Side-chain replacements in a minibinder against ribosomal protein L7/L12

The target was ribosomal protein L7/L12 from an Armatimonadota bacterium, possibly a single domain of it. All structures and binding effects described here were computed and would need confirming by experiment.

Target sequence: MYSRLYPLDDETKPVHVVVLLAAGDRKIQVIKNVREITGSGLKESLELVDSVPQIILRNVTKPDAIRYKERLEAEGAIVEIR

Starting binder, 74 residues: MSEEERRARREALEAVEVMPYESAMDLLEILFYYERQARIYRGRDERAARRYERGASRVYDIFAEELREARARQ

A model of the two together, with the target as the first chain:
């Protein structure tokens, strides 16, 4: 009923979660990007990539989540937005 | 993974925290290359796979040495 009235709500709300499912074959590049995206140190980023599947970001907008997903997928990672 | 492999991985995780960033990244890149090559050859050319596994082991030894040296400074 009100779906057309509230279409922007889902894209602008920072409610999304980015999940790294697999690092792929270019693991060092994925670690580098995870570190840059999350602001974590190298140890933490390596731990995340070693223990996939892992949530790497919470509370992001849909457009931001898409940009992060595309950046990681460009290196061969498998990423999910929830 | 064997207990020895798990220990080497934990030491590498600790070592990257106490090394210069670029040094840690260089070693990790070499490590992942050796590990990938070993996976490719496993079941196809076991002699090559073992050579790459030994290469990975040498990188883990470097991480262990870095960690040992850092702990000695504390």
């Amino acid at each position: 009923m009100y779906s057309r009235l509230y279409p922007l709500d889902d894209e602008t709300k920072p409610v999304h979660v980015v999940v790294l499912l697999a690092a792929g074959d270019r693991k060092i590049q994925v670690i580098k990007n995870v570190r840059e995206i999350t602001g974590s140190g190298l140890k933490e980023s390596l731990e995340l990539v070693d223990s996939v599947p892992q949530i790497i970001l919470r509370n992001v907008t849909k457009p931001d989540a898409i940009r992060y997903k595309e950046r990681l997928e460009a290196e061969g990672a498998i990423v999910e937005i929830r | 993974m064997s207990e020895e492999e798990r220990r080497a991985r934990r030491e590498a995780l600790e070592a990257v925290e106490v090394m210069p960033y670029e040094s840690a990244m260089d070693l990790l890149e070499i490590l992942f290359y050796y590990e990938r090559q070993a996976r490719i050859y496993r079941g196809r050319d076991e002699r090559a796979a073992r050579r790459y596994e030994r290469g990975a082991s040498r990188v883990y030894d470097i991480f262990a040495e870095e960690l040992r040296e850092a702990r000695a400074r504390q």

The starting design laid two helices against a largely helical patch of the target. From binder helix 1, Leu13 and Val16 together covered target Leu42, Lys43, Leu46 and Glu47, while Glu14 and Glu17 formed salt bridges with target Lys43, and Arg9 with target Asp50. From helix 2, Tyr21, Met25, Leu28, Glu29 and Phe32 lined a nonpolar strip formed by target Ile28, Ile31, Leu42 and Leu46. Each design was made from the best one so far, called the template.

Design 1 carried V16H+E17W. Binder Val16 had rested on target Leu42 and Lys43, and Glu17 had paired with that lysine. The binder's predicted hold became far looser. No reliable pose emerged; the bulkier rings probably fitted poorly, and tryptophan could not replace the salt bridge.

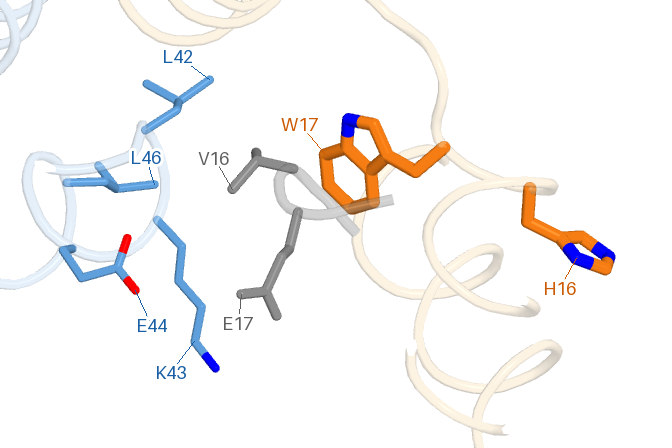
V16H+E17W laid onto the template's pose near target Leu42, Lys43, Glu44 and Leu46, with old side chains gray, new ones orange and target residues blue. These views use one predicted model apiece and draw its polar contacts as dashes; the discussion ignores those that don't recur across predictions.

Design 2 carried R9K+F32M. Binder Arg9 had paired with target Asp50, and Phe32 had covered target Lys27, Ile28, Ile31 and Leu46. The replacements were predicted to be strongly affinity-reducing. The binder's placement became uncertain. Since lysine kept the charge, losing the broad aromatic face seemed the likelier cause, though neither replacement was tested alone.

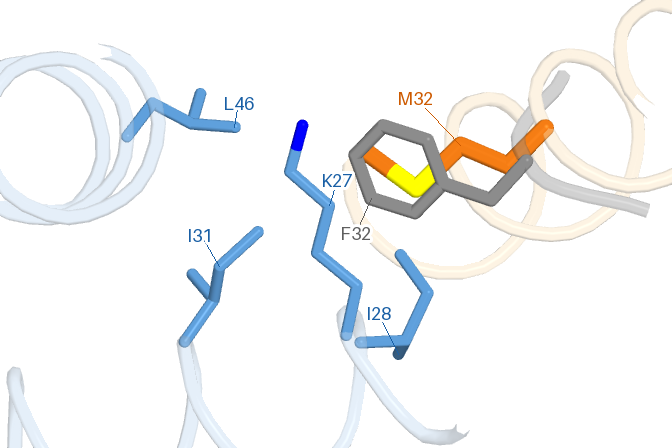
F32M beside target Lys27, Ile28, Ile31 and Leu46.

Design 3 carried E17I+R36E. Binder Glu17 had bridged to target Lys43, and Arg36 had grazed target Asp25 in a loop. With these replacements, engagement was expected to be severely impaired. New contacts could not be assigned, but removing a charge pair while placing an acid near another acid was plausibly unfavorable.

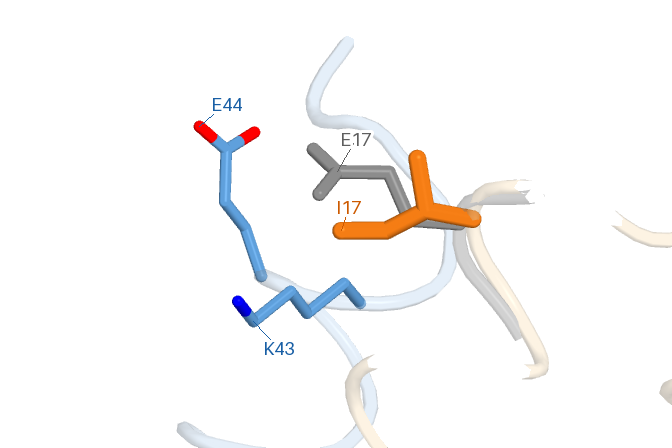
E17I beside target Lys43 and Glu44.

Design 4 carried L13I+E17S+Y21E+F32T. Binder Leu13 and Glu17 had flanked target Lys43, Tyr21 had lain against target Arg35 and Leu42, and Phe32 had covered the nonpolar strip. The computed effect on binding was negative. The pose was unresolved, perhaps because both aromatic rings were gone. Why the setback was milder than the preceding ones was unclear.

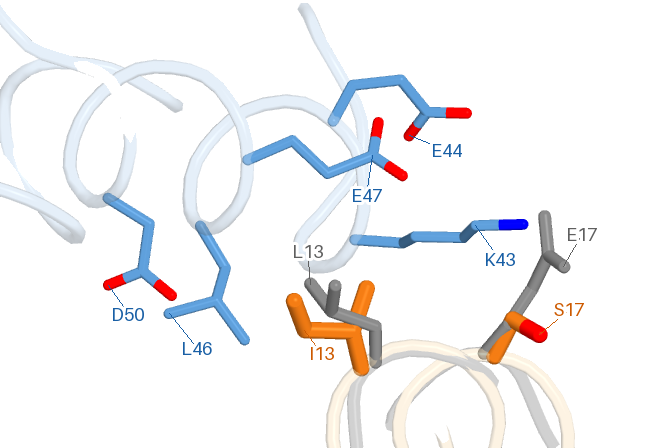
L13I+E17S beside target Lys43, Glu44, Leu46 and Glu47.

Design 5 carried L13I+L31Y+V59I+D61E. Binder Leu13 had touched target Lys43, Leu46 and Glu47; the others had made no lasting contact. The modelled complex stayed about as strong as before, and the template was kept. Ile13 met the same partners, suggesting that either aliphatic shape fitted. Binder Arg36 and Arg39 engaged target Asp25 and Arg9 settled against target Asp50, while binder Leu28 left target Leu42.

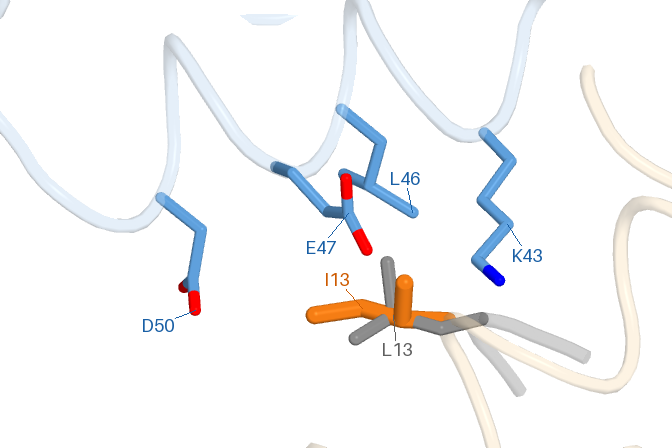
L13I beside target Lys43, Leu46, Glu47 and Asp50.

Design 6 carried L13R+R36M. Binder Leu13 had sat against target Lys43, Leu46 and Glu47, and Arg36 had brushed target Asp25. The predicted grip was much looser. No dependable pose was found. Arginine at position 13 may have forced a charge into nonpolar packing beside the target's lysine.

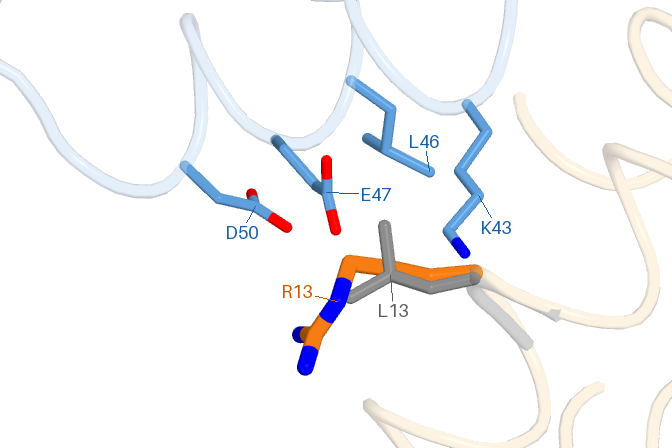
L13R laid onto the template's pose near target Lys43, Leu46 and Glu47.

Design 7 carried E29T+F32G. Both binder residues had touched target Ile28, with Phe32 also reaching target Lys27, Ile31 and Leu46. The pair was computed to be sharply affinity-reducing. The binding geometry was left in doubt; glycine probably both uncovered the nonpolar strip and destabilized the helix.

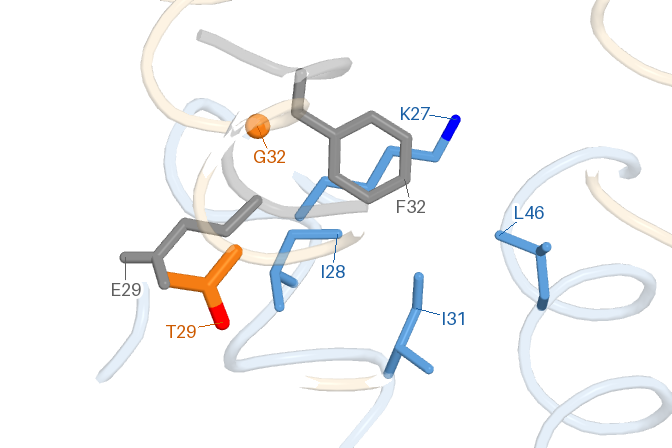
E29T+F32G beside target Lys27, Ile28, Ile31 and Leu46.

Design 8 carried Y21Q+E29Y. Binder Tyr21 had leaned on target Arg35 and Leu42, and Glu29 on target Ile28. Engagement was predicted to be impaired. Tyr29 still touched target Ile28, while Gln21 hydrogen-bonded to target Arg35 but lost the ring's packing. A hydrogen bond competing with water may have been poor compensation for that buried surface.

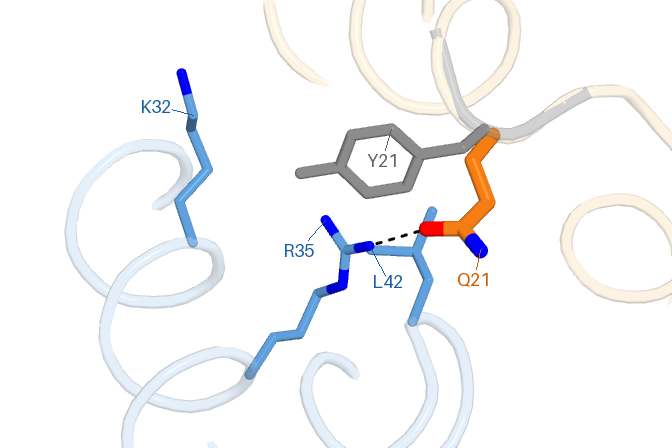
Y21Q beside target Lys32, Arg35 and Leu42.

Design 9 carried E17K+R36M. Binder Glu17 had paired with target Lys43, and Arg36 had just reached target Asp25. The modelled effect on binding was strongly negative. The binder found no convincing position. Lys17 presumably turned attraction to the target's lysine into repulsion, and Met36 offered the aspartate no countercharge.

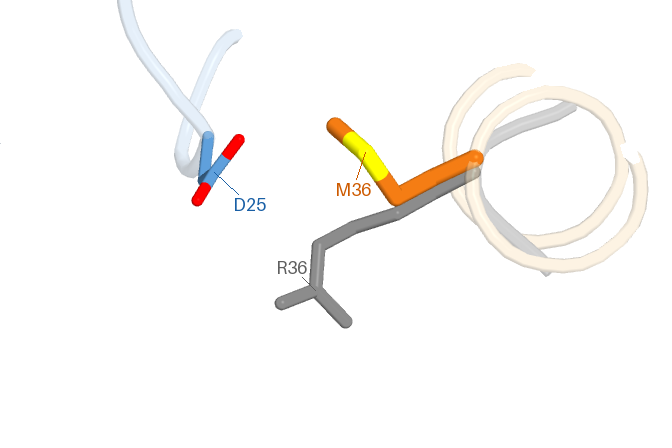
R36M laid onto the template's pose near target Asp25.

Design 10 carried R9Y+L28N. Binder Arg9 had bridged to target Asp50, and binder Leu28 had nestled among target Ile28, Leu42 and Leu46. Owing to these replacements, the predicted complex weakened greatly. Its contacts were uncertain, but a lost salt bridge and a polar amide facing hydrocarbon were both plausible costs.

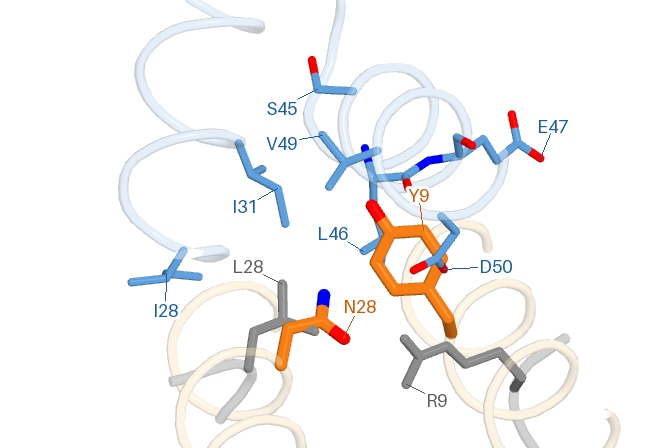
R9Y+L28N laid onto the template's pose near target Ile28, Ile31, Leu46 and Asp50.

Design 11 carried L13I+E14R. Binder Leu13 had contacted target Lys43, Leu46 and Glu47, and Glu14 had paired with the same lysine. The predicted hold was tighter, and this design became the template. Ile13 preserved the packing, Arg14 made no persistent contact, and binder Arg36 settled onto target Asp25. That loop contact may have helped, although it had also appeared in design 5 without a net gain.

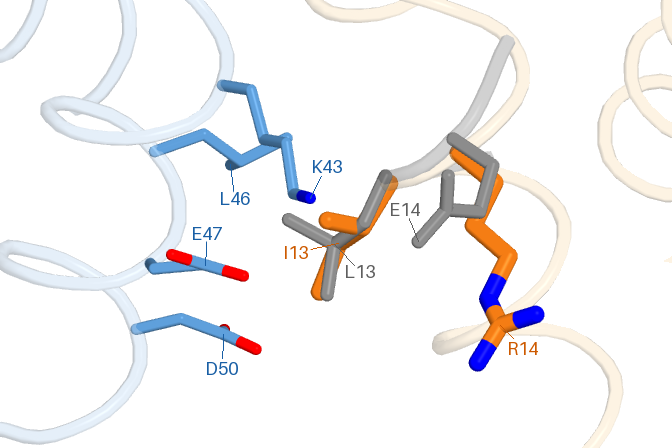
L13I+E14R near target Lys43, Leu46, Glu47 and Asp50.

Design 12 carried Y41L+R51L. Neither binder Tyr41, in helix 2, nor Arg51, in helix 3, had touched the target consistently. The pair was predicted to be affinity-enhancing and was carried into the template. Both leucines also stayed off the interface, so contacts did not explain the gain; a steadier binder fold was one possibility.

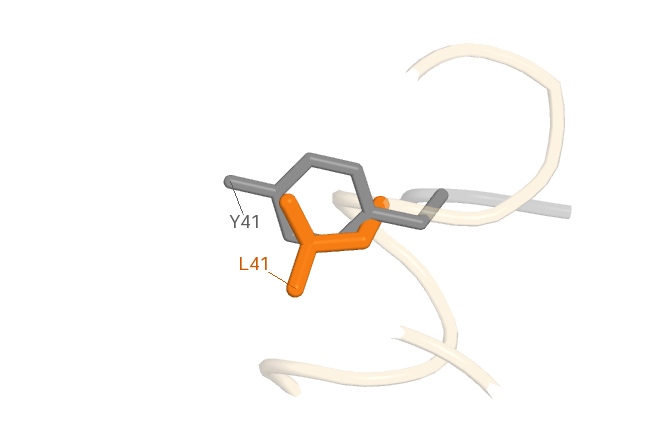
Y41L, with no target residue near enough to be drawn.

Design 13 carried R9F+M25L. Binder Arg9 had paired with target Asp50 while lying near target Lys27, and Met25 had spanned target Ile28, Lys32 and Leu42. Engagement was expected to be badly impaired. No trustworthy pose resulted. Phenylalanine could not form the salt bridge, and branched leucine may have lacked methionine's flexible reach.

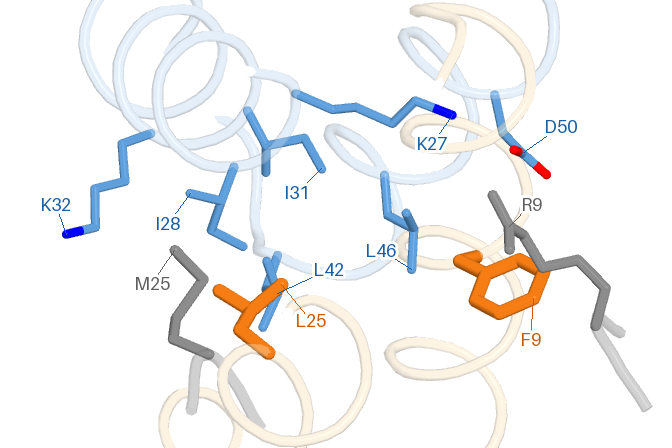
R9F+M25L laid onto the template's pose near target Lys27, Ile28, Lys32, Leu42 and Asp50.

Design 14 carried A12M+R14E+I30A+V59I. None of the outgoing binder residues had been in stable contact with the target. The computed effect on binding was positive, making this the template. The restored Glu14 again bridged to target Lys43, Met12 grazed target Leu46, and binder Leu28 lost touch with target Leu42. The salt bridge may have contributed, but design 11 had improved while losing it.

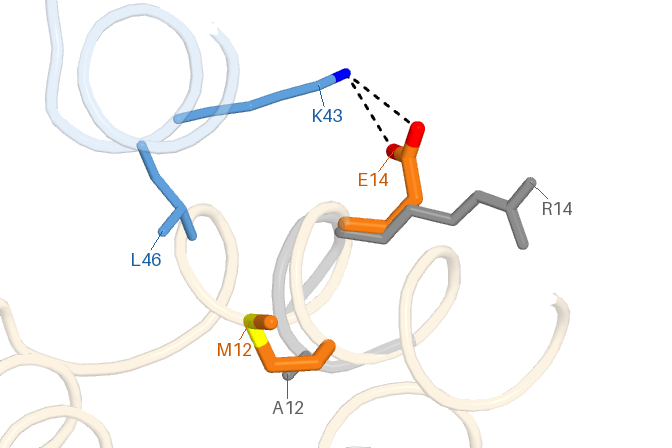
A12M+R14E beside target Lys43 and Leu46.

Design 15 carried E14D+E17R+F32M+R36A. Binder Glu14 and Glu17 had met target Lys43, Phe32 had covered target Lys27, Ile28 and Ile31, and Arg36 had by now formed a salt bridge with target Asp25. With these replacements, the modelled complex weakened markedly. Its pose was indeterminate; charge reversal, the missing ring and the lost loop contact could each have contributed.

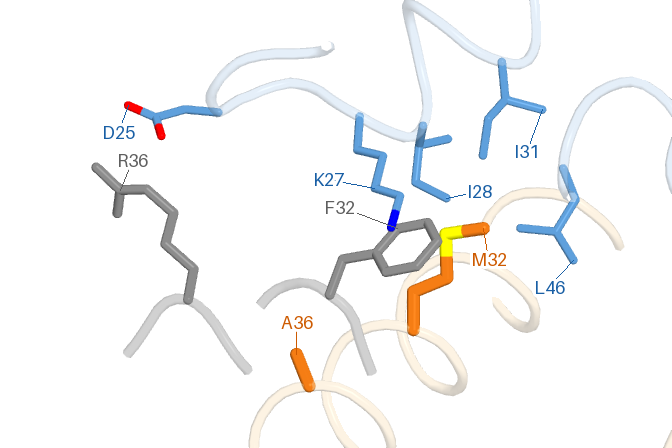
F32M+R36A beside target Asp25, Lys27, Ile28 and Ile31.

Design 16 carried E14W+E17K+M25I+R36E. The binder's glutamates had contacted target Lys43, Met25 had lain across target Ile28, Lys32 and Leu42, and Arg36 had paired with target Asp25. The predicted hold was far looser. No clear pose emerged, possibly because target Lys43 and Asp25 would both have faced like charges.

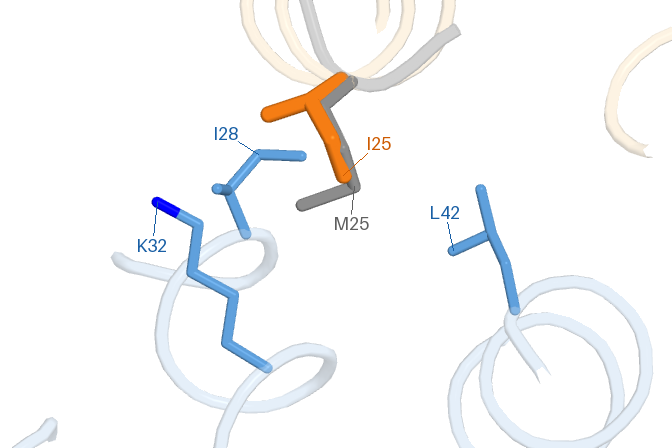
M25I laid onto the template's pose near target Ile28, Lys32 and Leu42.

Design 14 was the best overall, with a confidently modelled interface and far better predicted binding than the start. It differed from the starting design by A12M+L13I+I30A+Y41L+R51L+V59I.

Final binder: MSEEERRARREMIEAVEVMPYESAMDLLEALFYYERQARILRGRDERAARLYERGASRIYDIFAEELREARARQ

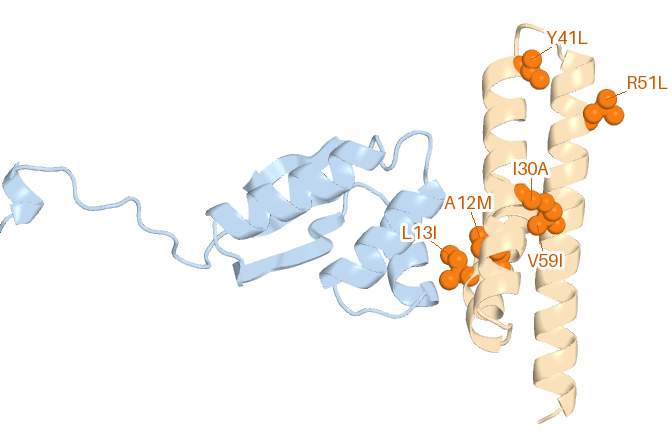
The final complex, with the target pale blue, the binder pale orange and side chains that differ from the start as orange spheres.

The predictions favored a binder that covered the target's nonpolar strip and matched the charges around it, although replacements always came in groups, so individual preferences remained inferences. The binder's packing rested on aromatic rings at 21 and 32, isoleucine or leucine at 13, and nonpolar Val16, Met25 and Leu28, with Glu29 alongside. At the rim, the predictions favored Arg9 facing target Asp50, Arg36 facing target Asp25, and Glu17 beside target Lys43, whereas position 14 accepted either charge. They disfavored designs that removed the rings, put polar groups into the nonpolar contacts, or reversed the charge at 17 or 36. The predicted gains came from keeping this central chemistry while varying positions at or beyond the edge of the interface.